# A minibinder against a Chloroflexota response regulatory domain-containing protein

Target sequence: MNALLTPQELAEMLQLNPATVTRKAKKGEIPAIKIGKQFRFDRDQIDKWLLQQTVGRPACILVIDDEPVVGQLFRDILDKNGCRVTTALRSPEALELVTRQRFDLIFLDLVMPGIDGSELFRHIRKIDKQVPIAIITGYPNSELLAKVKEQGPFIIMIKPITYDDILQAVNTFSRQPNSR

Starting binder: MKKPRQEQLYQVVLPDPSPPVSDRDLRFYRLALAANFASLRRAARNPEAMRLLGRRYGVETDDPAEILAELRRRVEEKQRAFDEYVRLVEERQ

Predicted complex (target, then binder):
């Protein structure tokens, strides 16, 4: 059974009122499925559509994870959908990238061989105190929280990370129009 | 047949309100919390989706109503902590 959104549910997601969502769907401005006189919305289509609605420059996303397949997953989902994805497999590479440019959202896997991910987080925060960081972990109750708590804004996302998780996070956090 | 979409509940961790917390930081947390309530609302429409969410976040019952009650309590607790955090930040300006 497909998970279709009602106008009310989509309106909550977009921070619009339901009448606006219905009006835009009727005009073809939002991808919609018409069932009788009512509109329904496929969540996957909406998430992809939202990525393409950004005015101005593409959202710049940094993914810090030692597994190349993770970076490739993010690129497969996000590149050419209103985002520009840069990946780093190692701590020094990540710090160099954050020093050279600003990112709209950073995904950081703290469990990487040979490094203390909490120290990497701390160093990134010395360079950019405001960038949203999504920390990816399988252990949400770890002592990790105690180590990173004072380093500015972040959220935690629980492994395993899915296609839907990536789209939702980018749509939620990287669509701030004045992010630089 | 497509399974219910797996929802994500962001764990929001609020740092010490000193040094100054920017409006952008507050917006970031507000967006995460709003997304969590929306995720619960979506999962609540489908018992299988709620069970999936409960398993993802370590709720030990398989009863959708009990799962929703527990996850809502967690999300509401974090919202209250954020509301107090905002009050503290505004007092320090």
């Amino acid at each position: 059974m497909n998970a279709l959104l009602t106008p009310q549910e989509l309106a909550e997601m977009l921070q619009l009122n339901p009448a606006t969502v219905t009006r835009k769907a009727k005009k073809g401005e939002i991808p919609a499925i018409k069932i009788g006189k009512q509109f329904r919305f496929d969540r996957d289509q909406i998430d992809k559509w939202l990525l393409q609605q950004t005015v101005g420059r593409p959202a710049c996303i940094l993914v810090i994870d030692d597994e190349p397949v993770v970076g490739q997953l993010f690129r497969d989902i996000l590149d050419k959908n209103g985002c520009r994805v840069t990946t780093a497999l190692r701590s020094p590479e990540a710090l160099e990238l954050v020093t050279r440019q600003r990112f709209d959202l950073i995904f950081l896997d703290l469990v990487m061989p040979g490094i203390d991910g909490s120290e990497l987080f701390r160093h990134i925060r010395k360079i950019d105190k405001q960038v949203p960081i999504a920390i990816i972990t399988g252990y949400p109750n770890s002592e990790l929280l105690a180590k990173v708590k004072e380093q500015g804004p972040f959220i935690i996302m629980i492994k395993p990370i899915t296609y839907d998780d990536i789209l939702q996070a980018v749509n939620t956090f990287s669509r701030q129009p004045n992010s630089r | 047949m497509k399974k219910p979409r797996q929802e994500q509940l962001y764990q929001v961790v609020l740092p010490d309100p000193s040094p100054p917390v920017s409006d952008r930081d507050l917006r970031f947390y507000r967006l995460a919390l709003a997304a969590n309530f929306a995720s619960l609302r979506r999962a609540a429409r489908n018992p299988e989706a709620m069970r999936l969410l409960g398993r993802r976040y370590g709720v030990e019952t398989d009863d959708p109503a009990e799962i929703l009650a527990e996850l809502r309590r967690r999300v509401e607790e974090k919202q209250r902590a954020f509301d107090e955090y905002v009050r503290l930040v505004e007092e320090r300006q």

Every structure and outcome here was computed, and no binding was measured.

## The binder's N-terminal loop

Gln8→Met loosened the binder's predicted hold on the target relative to the starting design, which remained the reference. The glutamine had rested against target Met157. Methionine might seem a natural partner there, but the complex could no longer be modelled reliably, so the polar amide may have mattered.

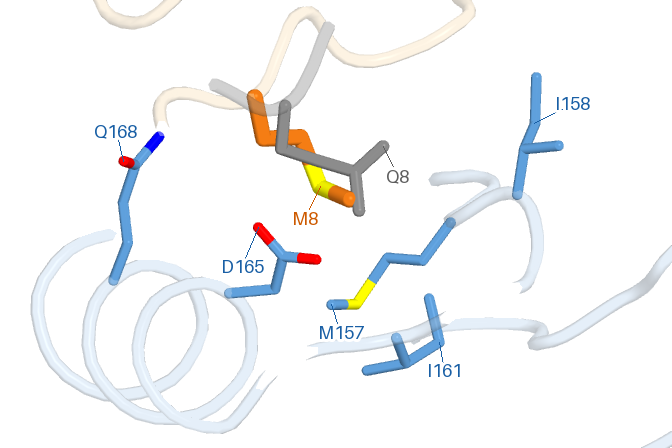
Gln8→Met near target Met157 and Asp165, with the old side chain gray, the new one orange and target residues blue. These views use one predicted model apiece and draw its polar contacts as dashes; only those that persist from model to model count as bonds in the text.

The design containing Tyr10→Trp and Arg42→His was predicted to bind far more loosely. Loop residue Tyr10 had lain against target Ile155, Met157, Gln168 and Phe173, while Arg42, in helix 1, sat near the like-charged target Arg43. No convincing binding mode emerged. The larger indole may have fitted poorly, but the two mutations cannot be judged separately.

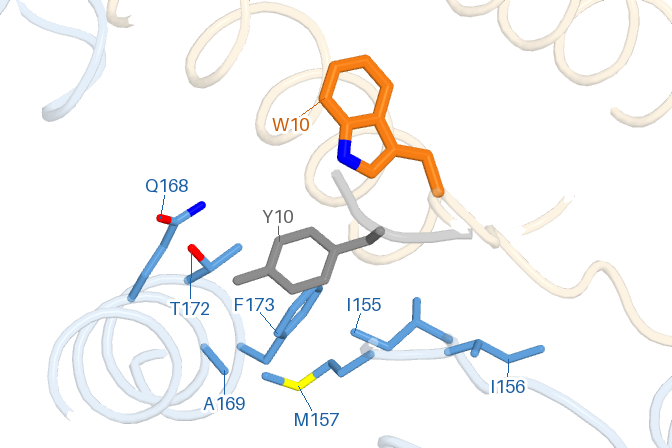
Tyr10→Trp, overlaid on the reference pose, near target Ile155, Met157 and Phe173.

Gln6→Ile probably made a much worse binder, according to the prediction. The glutamine had only grazed target Thr162 and Asp165, yet with isoleucine the binder's placement became uncertain. Such light contacts do not explain the loss.

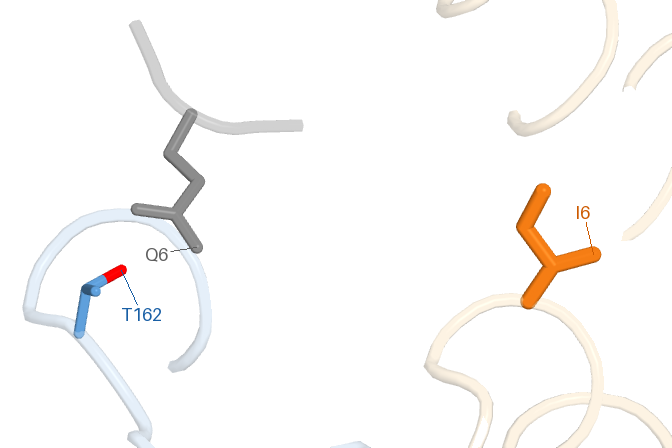
Gln6→Ile, overlaid on the reference pose, beside target Thr162.

## Helix 1, the strand and their flanking loops

After Leu33→Ala, the modelled interface was plausibly much less stable. This helix 1 leucine had made no lasting contact with the target, but the alanine design found no dependable pose. Leucine may have supported the binder's own fold.

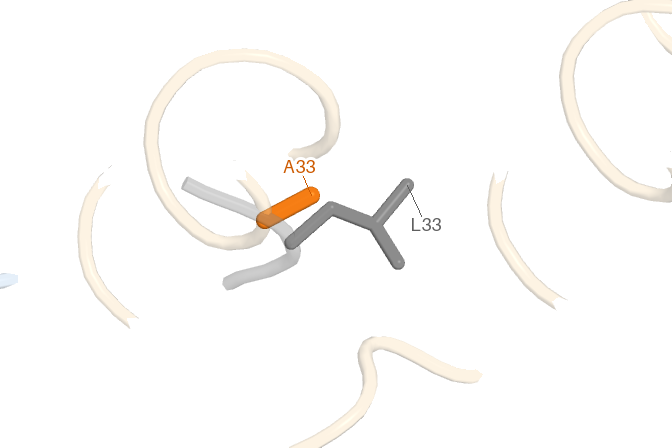
Leu33→Ala, overlaid on the reference pose, with no target residue close enough to draw.

Ser22→Val left the predicted grip far looser. The serine, just before helix 1, had brushed target Gln130, and the valine design could not be placed with confidence. Serine in such a position often caps a helix, which valine cannot do, though that explanation is only an inference.

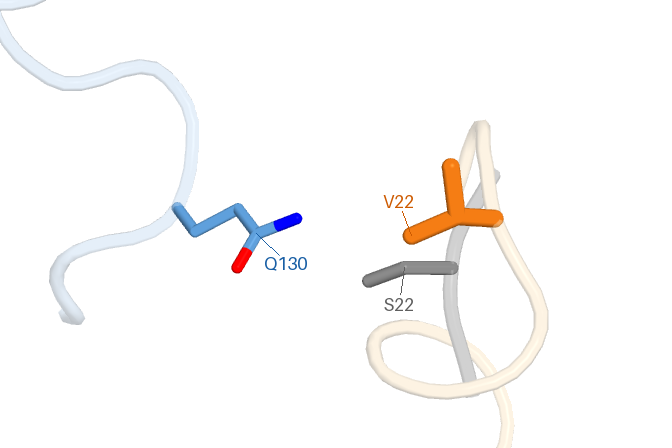
Ser22→Val, overlaid on the reference pose, beside target Gln130.

With Gln8→Arg and Val13→Tyr, the binder was expected to bind much more weakly. Gln8 had contacted target Met157, and Val13, on the binder's strand, had nestled against target Lys149 and Phe154. Both replacements were larger, and no trustworthy pose remained. Either could have been responsible.

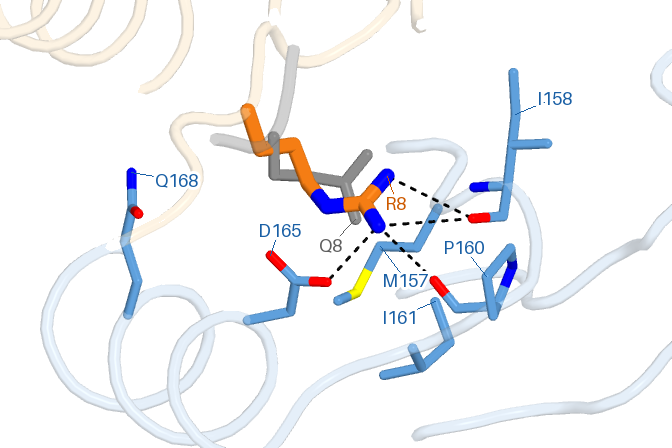
Gln8→Arg near target Met157, Asp165 and Gln168.

Leu31→Lys was predicted to give a much better binder, and this design became the reference. The helix 1 leucine had skimmed target Thr172 and Phe173, whereas lysine skimmed only Thr172, so the contacts do not account for the gain. A charged tip may simply have suited the partly exposed rim of the interface.

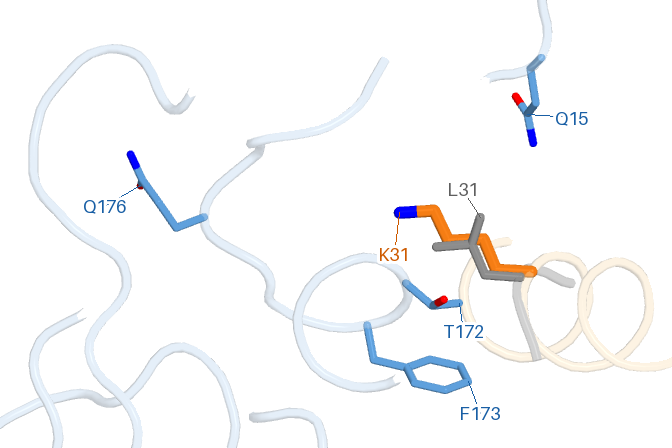
Leu31→Lys near target Thr172 and Phe173.

The computed interface after Val13→Ile looked far less stable than that of the new reference. Valine had fitted against target Lys149 and Phe154, and one extra carbon was enough to leave the pose unresolved. This suggests little spare room where the binder's strand paired with the target's, consistent with the earlier tyrosine design.

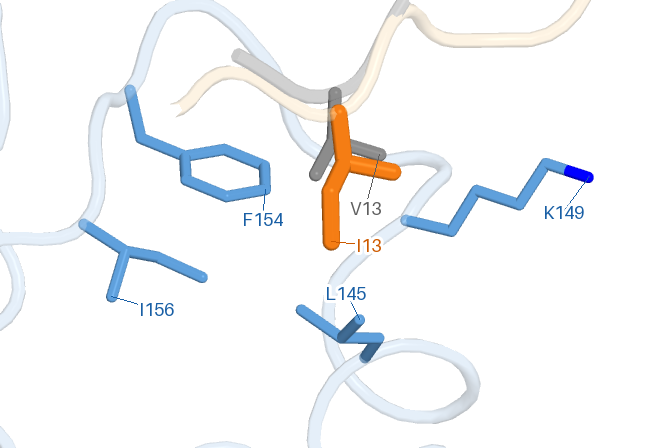
Val13→Ile, overlaid on the reference pose, near target Lys149, Phe154 and Ile156.

## The target's acidic patch and hydrophobic face

Arg5→Lys weakened the modelled hold. From the N-terminal loop, arginine had formed salt bridges with target Asp47 and Asp164 while lying against target Arg43, despite their shared charge. Lysine kept only a glancing contact with Asp164. Positive charge alone was apparently insufficient, perhaps because arginine's longer reach and broad guanidinium group let it span the carboxylates.

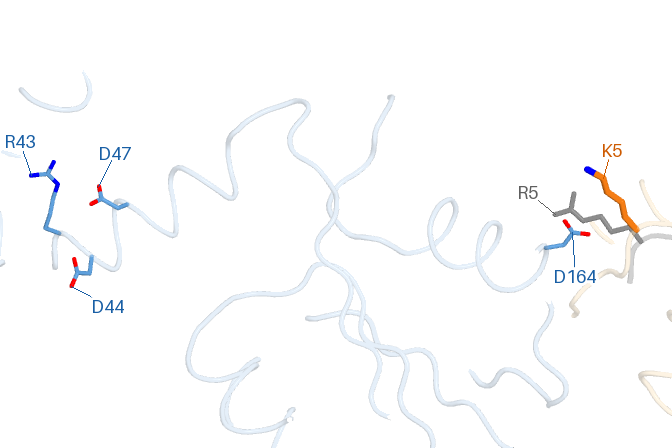
Arg5→Lys among target Arg43, Asp44, Asp47 and Asp164.

The design carrying Arg5→Ser and Val12→Ile bound far more loosely in the prediction, with no reliable pose. Serine lacked the length and charge for Arg5's salt bridges, while Val12, on the strand, had only lightly contacted target Ile155. The lysine result makes losing arginine a likely cause, but Ile12 may have contributed.

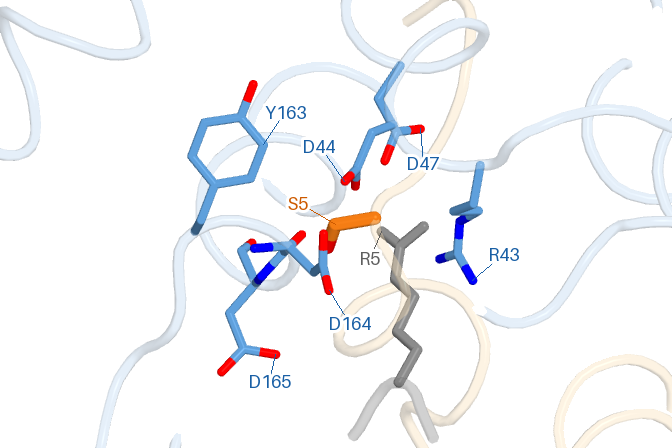
Arg5→Ser, overlaid on the reference pose, near target Asp44, Asp47 and Asp164.

Phe28→Met yielded what was probably a poorer binder in the model. From helix 1, the phenyl ring had covered target Pro132, Pro153, Phe154, Ile155 and Phe173. Methionine reached only Pro132 and Phe173, suggesting that a slim chain could not fill this broad hydrophobic surface. Elsewhere, binder Val13 and Arg45 gained hydrogen bonds to the backbone of target Phe154 and Leu4, respectively, and binder Gln8 lost contact with target Asp165.

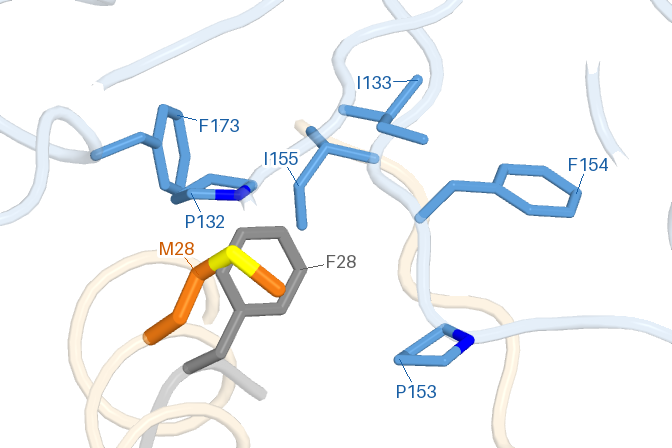
Phe28→Met against target Pro132, Phe154, Ile155 and Phe173.

After Glu7→Arg and Val12→Ala, the predicted interface was much less stable, and the binder's position was unclear. Loop residue Glu7 had been in marginal contact with target Arg43 and Gln168, as had Val12 with target Ile155. Reversing a charge near Arg43 or trimming the strand's side chain could each have hurt, and neither was tested alone.

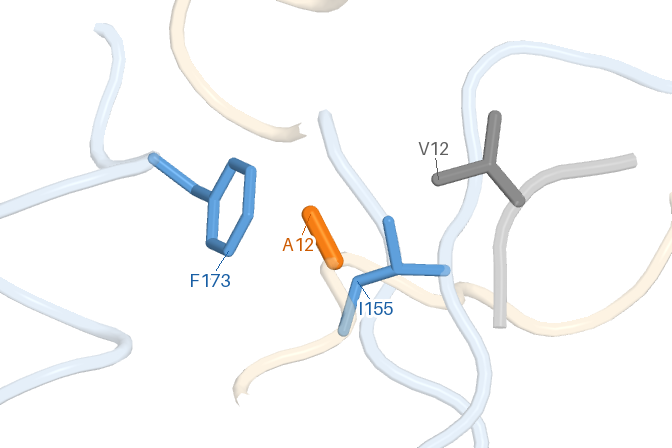
Val12→Ala, overlaid on the reference pose, near target Ile155 and Phe173.

## Around the target's Gln130 and Pro153 loops

Asp25→Gln and Tyr29→Leu together tightened the predicted hold, and both were carried into the reference. The original helix 1 residues had each leaned on target Pro153. Their replacements still did, and the longer, neutral glutamine also reached target Gln130. Binder Phe28 lost contact with Pro153, but binder Pro15 settled against target Gly152 and Pro153, and binder Val13 gained a backbone hydrogen bond with target Phe154. The binder seemed to have reseated, though neither mutation can take the credit alone.

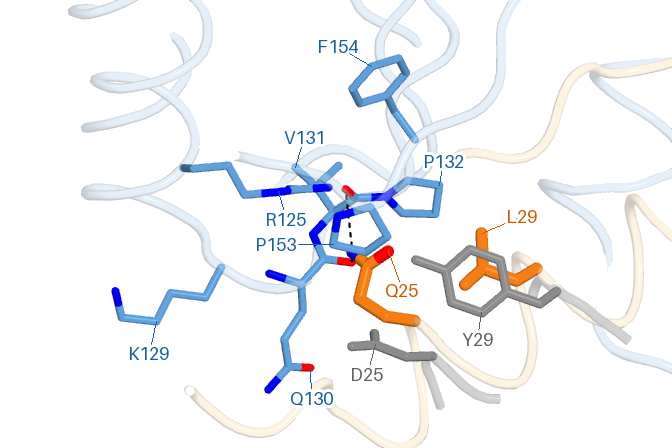
Asp25→Gln and Tyr29→Leu near target Gln130 and Pro153.

The design containing Arg24→Ile was predicted to bind about as tightly as the reference, and was not kept. In helix 1, arginine had touched target Gln130 and hydrogen-bonded to the backbone of target Phe103. Isoleucine retained the Gln130 contact and exchanged that bond for packing against target Pro132, apparently an even trade.

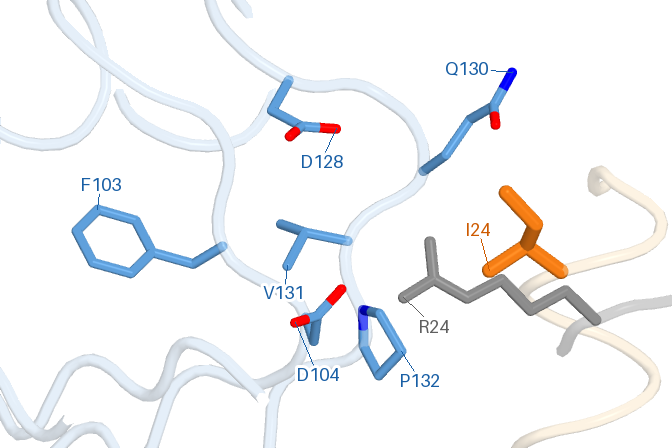
Arg24→Ile near target Phe103, Gln130 and Pro132.

Pro19→Val gave a probably better binder by prediction, and joined the reference. Neither residue, in the loop between the strand and helix 1, made persistent contact with the target, so the contacts offer no explanation. Removing proline's constraint may have let the loop settle more comfortably.

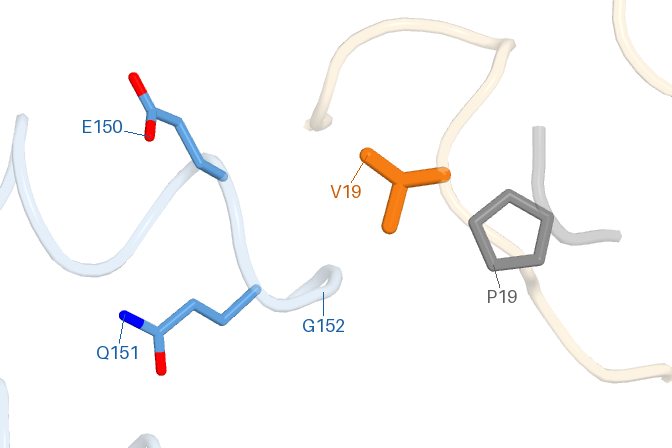
Pro19→Val near target Glu150, Gln151 and Gly152.

The modelled interface after Phe28→Tyr was plausibly less stable, and the reference stood. Tyrosine kept the contacts with target Pro132, Ile155 and Phe173 but lost Phe154. Binder Arg24 also lost its hydrogen bond to target Phe103, and binder Lys31 its contact with target Phe173. Together with the methionine result, this suggests a site that favored a flat, wholly nonpolar ring.

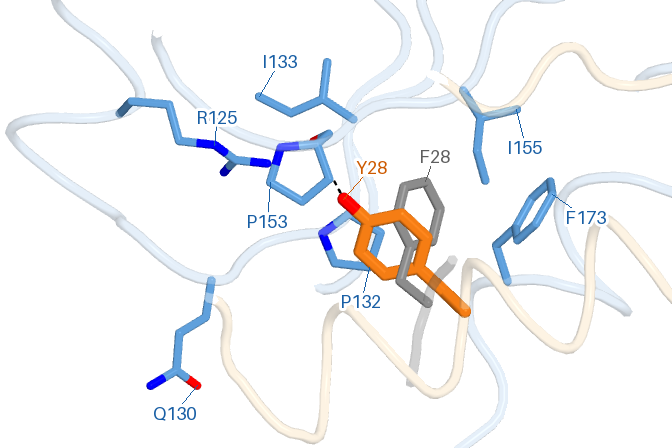
Phe28→Tyr against target Pro132, Ile155 and Phe173.

## The interface as a whole

The best design combined Pro19→Val, Asp25→Gln, Tyr29→Leu and Leu31→Lys. It was predicted to bind far better than the starting design, with a confidently modelled interface.

Final binder: MKKPRQEQLYQVVLPDPSVPVSDRQLRFLRKALAANFASLRRAARNPEAMRLLGRRYGVETDDPAEILAELRRRVEEKQRAFDEYVRLVEERQ

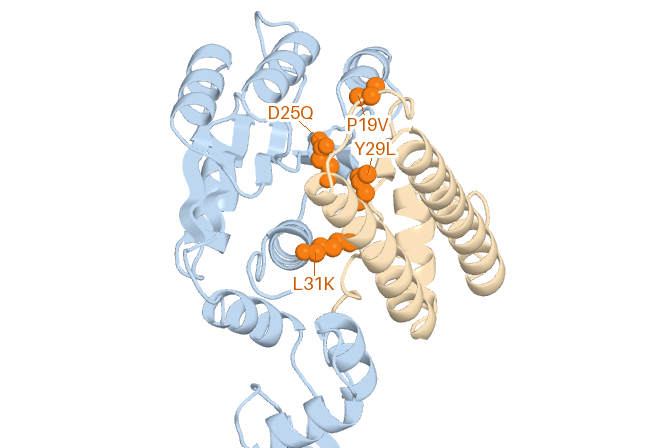
The final complex, with the target pale blue, the binder pale orange and the mutated side chains as orange spheres.

The predictions favored a binder that paired with the target's strand and covered the hydrophobic face beside it. Binder Gln11 and Val13 made backbone hydrogen bonds to target Ile156 and Phe154, with compact valine preferred at position 13. Binder Phe28 and Tyr10 laid aromatic rings against target Ile155 and Phe173.

Around this core, the models favored arginine at binder position 5, bridging target Asp44, Asp47 and Asp164, and glutamine at 8, hydrogen-bonded to target Asp165. Binder Arg41, Arg45 and Arg56 paired with target Glu12, Glu9 and Asp165, respectively, though these were never varied. The gains came at the periphery, from lysine at binder position 31, valine at 19, and glutamine and leucine together at 25 and 29, while position 24 accepted either arginine or isoleucine.

The predictions argued against shortening binder Arg5, enlarging Val13, or replacing Phe28 with a flexible or more polar side chain. They also warned against treating sparse contact as freedom to mutate, since replacing binder Gln6, Ser22 or Leu33 was costly in each case.